# Mutants of a minibinder against a DUF4440 protein

The target is a DUF4440 domain-containing protein from Enterobacteriaceae.

Target sequence: MNADVLALLTLETQRQQALVAGDSVRLAALLADDLVHIHSTGMVQGKAGFLEHVVKMGGFVAIERPTPDIRLLGDIALISGETRNVVRSLHDGAERVRHGFSTLVLRRSPQGWQIILSQMTPFAA

Starting binder sequence: SKMAKEVVDFAEEVLEKMGKEKNPFTDDFSEVNELFEDTLELLGEVAKDPSKAGLLQQLKKALRDFYRAVQDKDPSAKQKLKNLLAVLKKVAQ

This is the structural model for those sequences.
């Protein structure tokens, strides 16, 4: 297996673990300072806002994601594929299922790969 | 419908929490994001009924205007939410 592909698959596992744990320190290490996060609603946050959002939610309840597709384009990589994310509503405490196609764009850095864009395209109802 | 009434109630709760602030979402949009999620689902249901095409267009516009005001940190966000709520109430009738 290509070393970059292994590193990117490891990063995706670490990202899911950090999201479920609500571990903003671990999550922050995987995110570039210029992150653009696009929610399934189309609302956009930077790194600080997204980290605060994850902490406020108490992390994700669960993430179910088949092994994603990985594309290497030199110093840029894409991680893409289906995901089923379960979160707890801040409004009423109920579980919300967010099912769709997740796309991550990553940039190579001296510290490793870092996410510069994350986007969720929800499946139609 | 029941869905429309629930979204009205949620929008009213969000509006009440805004208090005197014109755009309280500059630092925290998590609950507003959930309101958007619910409103988008309702919009999908309204879209299934061709007799509500005019109402659908009103809902799309009000939602887009509110969305943009929140994203742009525009001081009009509270007024756009009031406008959205008015359309949501028509949908709920």
């Amino acid at each position: 297996m290509n070393a970059d592909v292994l590193a990117l698959l490891t990063l995706e596992t670490q990202r899911q673990q950090a999201l479920v744990a609500g571990d903003s320190v671990r999550l922050a290490a995987l995110l570039a300072d210029d992150l653009v996060h696009i929610h399934s609603t189309g609302m956009v946050q930077g790194k600080a806002g997204f980290l605060e959002h994850v902490v406020k939610m108490g992390g994700f309840v669960a993430i179910e994601r088949p092994t994603p597709d990985i594309r290497l384009l030199g110093d840029i990589a894409l991680i893409s594929g289906e995901t089923r994310n379960v979160v707890r509503s801040l409004h009423d405490g109920a579980e919300r299922v967010r099912h769709g196609f997740s796309t991550l764009v990553l940039r190579r850095s001296p510290q490793g790969w870092q996410i510069i864009l994350s986007q969720m395209t929800p499946f139609a109802a | 419908s029941k869905m429309a009434k629930e979204v009205v109630d949620f929008a009213e709760e969000v509006l009440e929490k805004m208090g005197k602030e014109k755009n309280p979402f500059t630092d925290d949009f998590s609950e507003v994001n959930e309101l958007f999620e619910d409103t988008l689902e309702l919009l999908g249901e309204v879209a299934k009924d061709p007799s509500k095409a005019g109402l659908l267009q009103q809902l799309k516009k009000a939602l887009r205007d509110f969305y943009r005001a929140v994203q742009d940190k525009d001081p009009s966000a509270k007024q756009k939410l009031k406008n959205l709520l008015a359309v949501l109430k028509k949908v709920a009738q």

All structures and outcomes here come from computation, and none from experiment.

## Helix 2 and its surroundings

How do the binder mutations S30Y and N33L together affect the favourability of binding?

Prediction: It falls sharply, so the starting design remains the parent, the best design so far. Y30 rests against target H53 and K56 but lacks serine's hydrogen bond to H53. L33 keeps target M43 but loses H39 and the hydrogen bond to T41. Either lost bond could contribute.

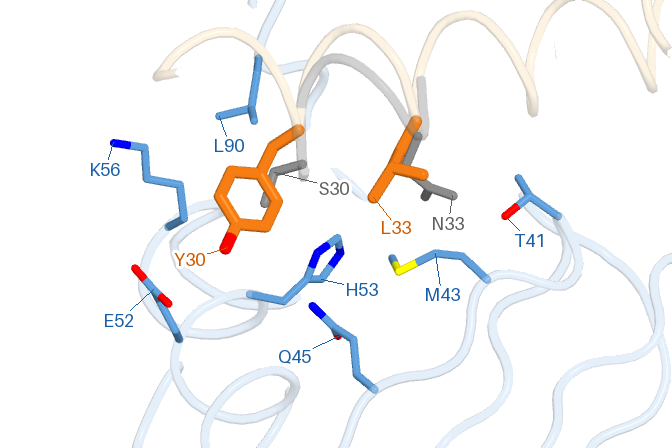
S30Y and N33L near target T41, M43, H53 and K56, with old side chains gray, new ones orange and target residues blue. Dashes in these pictures mark polar contacts in a single prediction; only those that persist from model to model count as bonds in the text.

Which direction does binding move with F10Y and S30N?

Prediction: It stays about flat, and the parent stands. On helix 1, either ring at position 10 lies against target H91. N30 keeps the hydrogen bond to target H53, adds one to its backbone and touches K56 and L90, without evident benefit.

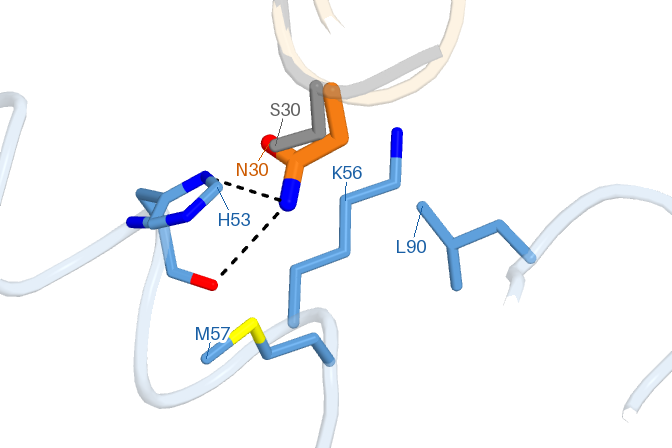
S30N beside target H53, K56 and L90.

Does F29I make the binder stick better?

Prediction: No, binding stays roughly where it was, and F29 is retained. Isoleucine loses target H39 but still covers M43 and Q45, suggesting that a smaller hydrophobic side chain can serve here.

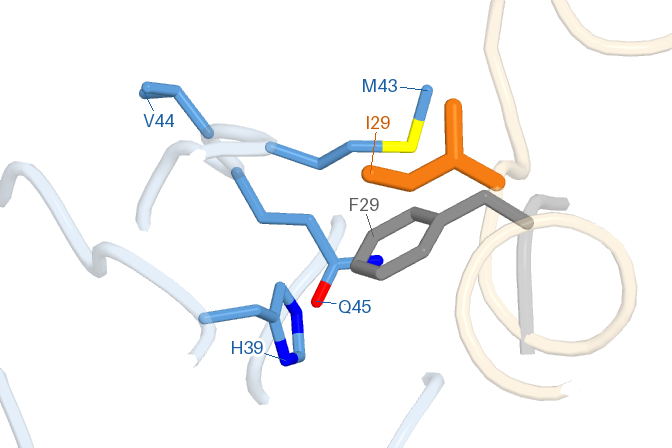
F29I with target H39, M43 and Q45.

How is the favourability of binding affected by E34D?

Prediction: It goes down, so E34 stays. Glutamate hydrogen-bonds to target S89 and the backbone of L90 and H91, and touches R96. Aspartate holds only L90. The charge is unchanged, so shorter reach is the likely problem.

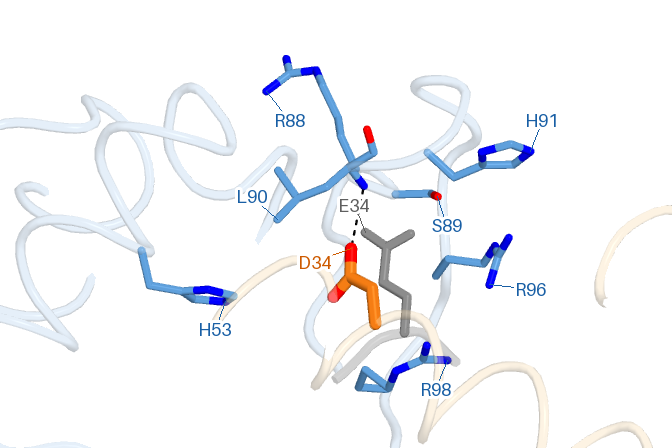
E34D facing target S89, L90, H91 and R96.

## Helix 4

Which way does binding move with N83D?

Prediction: Essentially nowhere, and the parent is unchanged. Neither side chain makes lasting contact with the target, which probably explains why the added charge matters little.

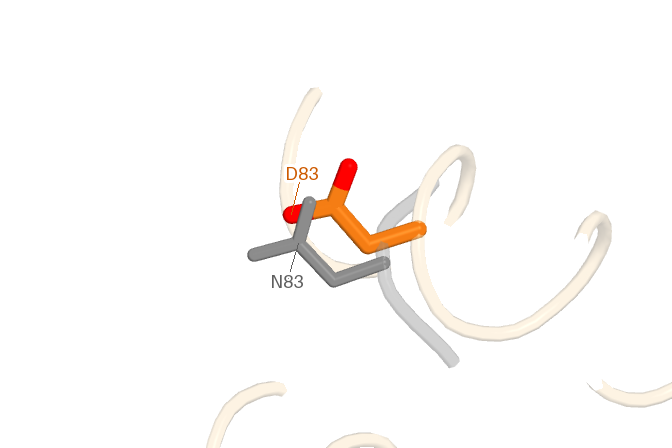
N83D, with no target residue close enough to draw.

## The faces of helices 2 and 3

Do E34K and F36M help the binder hold the target?

Prediction: No, they make binding worse and are dropped. M36 meets target T41 and M43 as phenylalanine does. K34 gives up glutamate's hydrogen bonds, touches target M57 and puts positive charge near R98. The charge reversal is a plausible cause, though it is not tested alone.

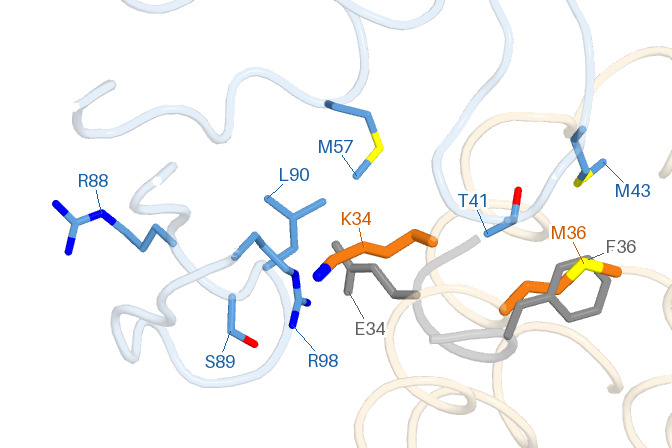
E34K and F36M among target T41, M43, M57, S89 and R98.

What does S30T do to the favourability of binding?

Prediction: It is largely unaffected, and S30 remains. Threonine preserves the hydrogen bond to target H53. Its extra packing against target H53 and L90 brings no clear gain.

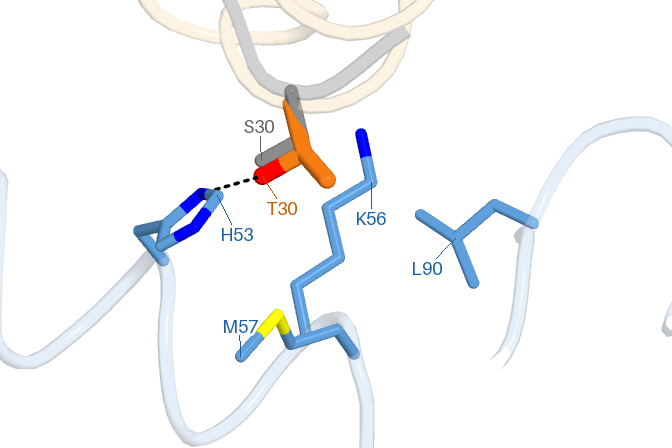
S30T next to target H53, K56 and L90.

In which direction do N33S and Q71M take binding?

Prediction: Steeply downward, and neither is kept. In the parent, N33 hydrogen-bonds to target T41, and Q71 on helix 3 to the backbone of target V44. Serine is shorter and methionine lacks an amide, so both bonds may suffer. However, the mutant cannot be placed reliably on the target, leaving its contacts unknown.

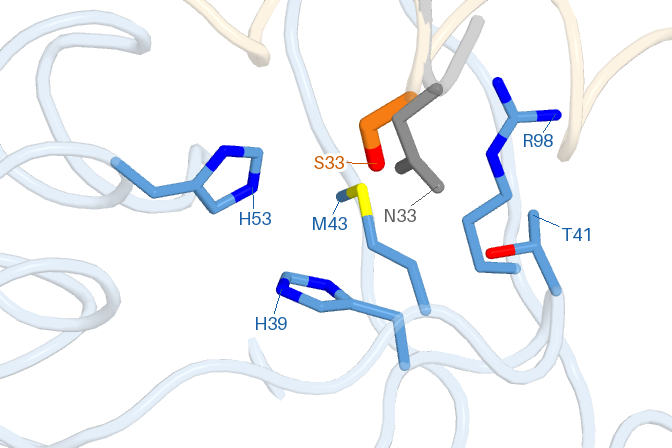
N33S with target H39, T41 and M43.

Does the binder stick better with N33H and E34V?

Prediction: No, binding is far worse, and the parent stands. H33 keeps the hydrogen bond to target T41 and adds one to H39, while V34 merely touches target L90. Losing glutamate's hydrogen bonds, accommodating a larger residue at position 33, or both could be responsible.

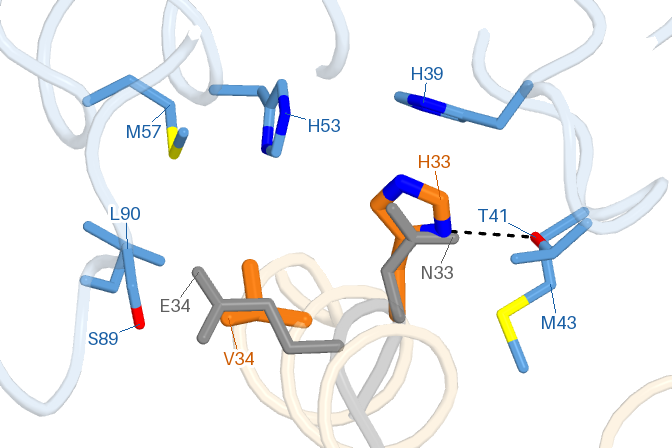
N33H and E34V near target H39, T41, S89 and L90.

How does the favourability of binding respond to L40I?

Prediction: It goes up, and this mutant becomes the parent. Both side chains sit against target T41 from helix 2. Elsewhere, binder E31 gains contact with target L90, while binder E34 loses its bond to the target H91 backbone. These shifts do not clearly explain the gain.

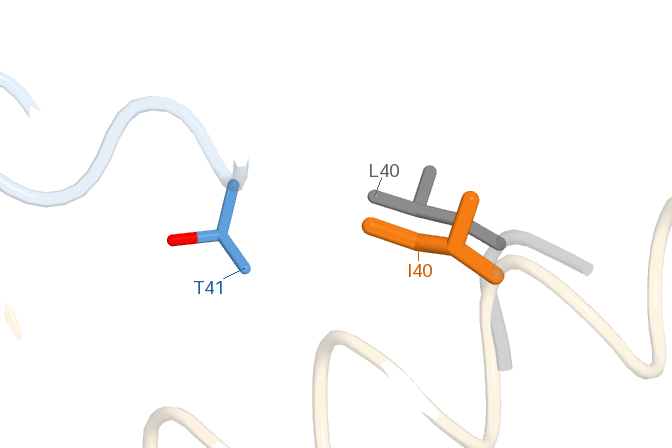
L40I beside target T41.

## Helix 1 and the neighbouring helix 2

Where does binding go with E6L and E37W?

Prediction: It stays about level, so neither is adopted. L6 settles against target H91, which glutamate only grazes. W37 lies across target S40, T41, R98 and P122 but forfeits the R98 salt bridge, and binder E34 and D38 lose theirs to target R96. New packing may offset lost charge pairing.

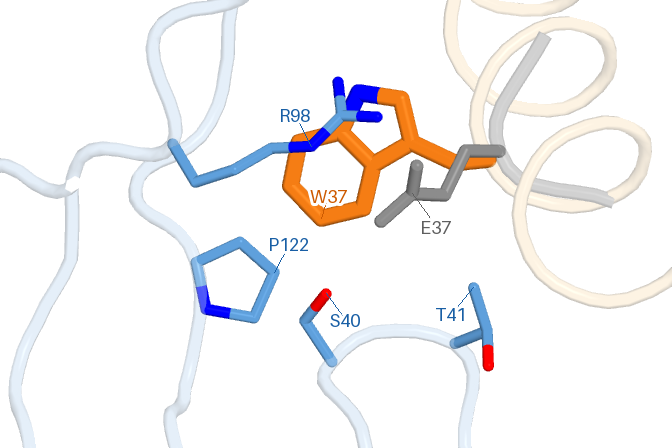
E37W among target S40, T41, R98 and P122.

Does D9R tighten the binder's hold?

Prediction: No, binding is much the same, and D9 stays. On helix 1, aspartate scarcely reaches target H91 and arginine finds no steady partner, so the position seems peripheral.

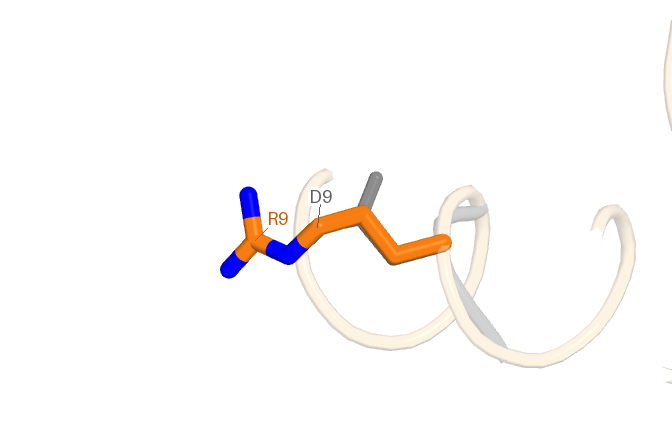
D9R, with no target residue near enough to show.

How is the favourability of binding changed by F29W?

Prediction: It goes down, so the parent keeps F29. Both rings contact target H39, M43 and Q45. The larger ring may fit less comfortably, but the contacts alone do not explain the decline.

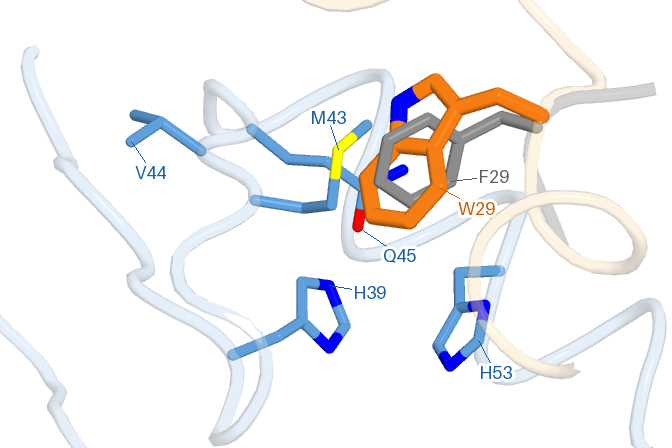
F29W alongside target H39, M43 and Q45.

Which direction does binding move with E6R?

Prediction: Upward, and E6R joins L40I in the parent. Where glutamate just brushes target H91, arginine lies against it, hydrogen-bonds to S89 and forms a salt bridge with D92. Binder E41 also replaces E34 in pairing with target R96. These gains apparently outweigh placing R6 beside that positive R96 and losing some packing at target T41 and G42.

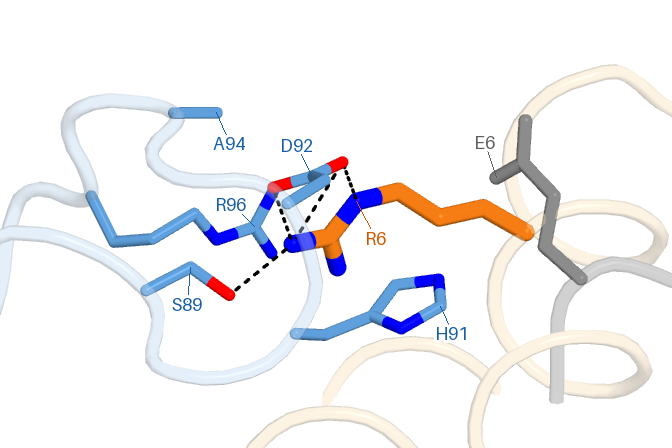
E6R facing target S89, H91, D92 and R96.

## Around target T41 and M43

Do F36G and Y67L make the binder stick better?

Prediction: Yes, they improve binding, and both pass into the parent. Glycine gives up nearly all of phenylalanine's contact with target T41 and M43. On helix 3, L67 still covers those residues but loses tyrosine's hydrogen bonds to the target T41 and G42 backbone. Meanwhile, binder V32 meets target M43, binder I40 regains target T41, and binder N33 hydrogen-bonds to target H39. Removing bulk may let helix 2 seat better, though neither mutation can be credited separately.

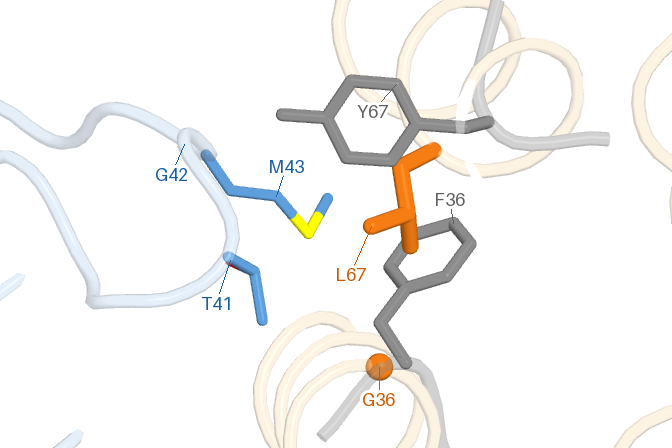
F36G and Y67L around target T41, G42 and M43.

What happens to the favourability of binding with N33Y?

Prediction: It goes down, and N33 is retained. Tyrosine touches more of the target and hydrogen-bonds to its Q45, but sacrifices asparagine's bonds to target H39 and T41. Binder F29 also loses target M43. A compact amide appears to suit this site better.

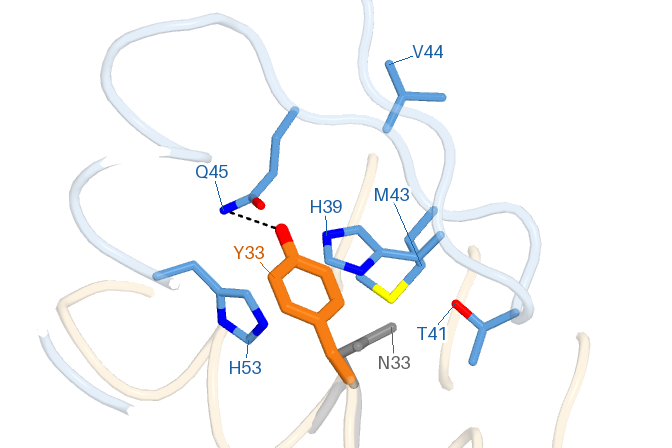
N33Y among target H39, T41, M43, Q45 and H53.

Which way do F29N and E34D move binding?

Prediction: Downward, so the parent stands. N29 keeps target M43 but loses H39 and Q45. D34 gains a salt bridge to target R98 yet lets go of S89. E34D alone is unfavourable in an earlier parent, so the share due to F29N is uncertain.

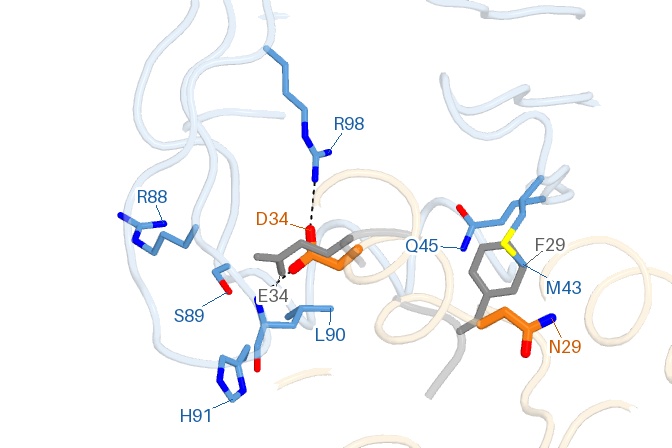
F29N and E34D near target M43, Q45, S89, L90 and R98.

## The whole interface

The best design carries E6R, F36G, L40I and Y67L. It is predicted to bind far better than the start, with a confidently modelled interface.

Final sequence: SKMAKRVVDFAEEVLEKMGKEKNPFTDDFSEVNELGEDTIELLGEVAKDPSKAGLLQQLKKALRDFLRAVQDKDPSAKQKLKNLLAVLKKVAQ

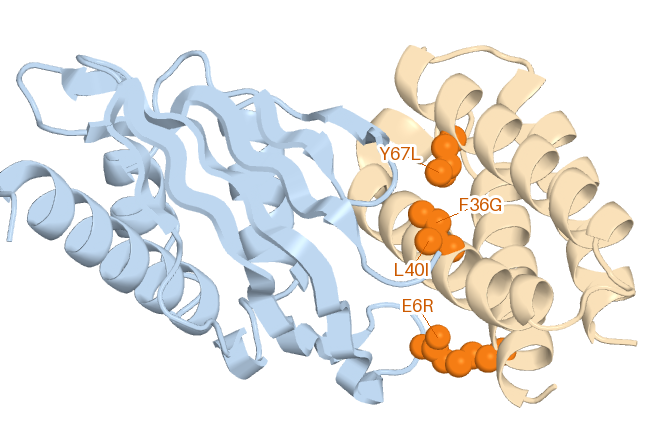
The final complex, with the target pale blue, the binder pale orange and side chains that differ from the start as orange spheres.

The predictions favour an interface centred on binder helix 2. Position 33 suits a compact asparagine that bonds to target H39 and T41, and position 34 a glutamate long enough to reach target S89. Every mutant that replaces either fares worse. Nearby, the binder's acidic E37, D38 and E41 complement the target's R96 and R98 patch, while arginine at binder position 6 pairs with target D92.

Around target T41 and M43, the predictions favour moderate hydrophobic bulk: phenylalanine or isoleucine at binder position 29, isoleucine at 40, and leucine at 67 together with glycine at 36. Position 30 accepts small polar side chains that hydrogen-bond to target H53.

They argue against tryptophan at binder position 29, tyrosine at 33, and a shortened, nonpolar or positive residue at 34, although the last two appear only in double mutants. Extra contact alone is no assurance of better predicted binding.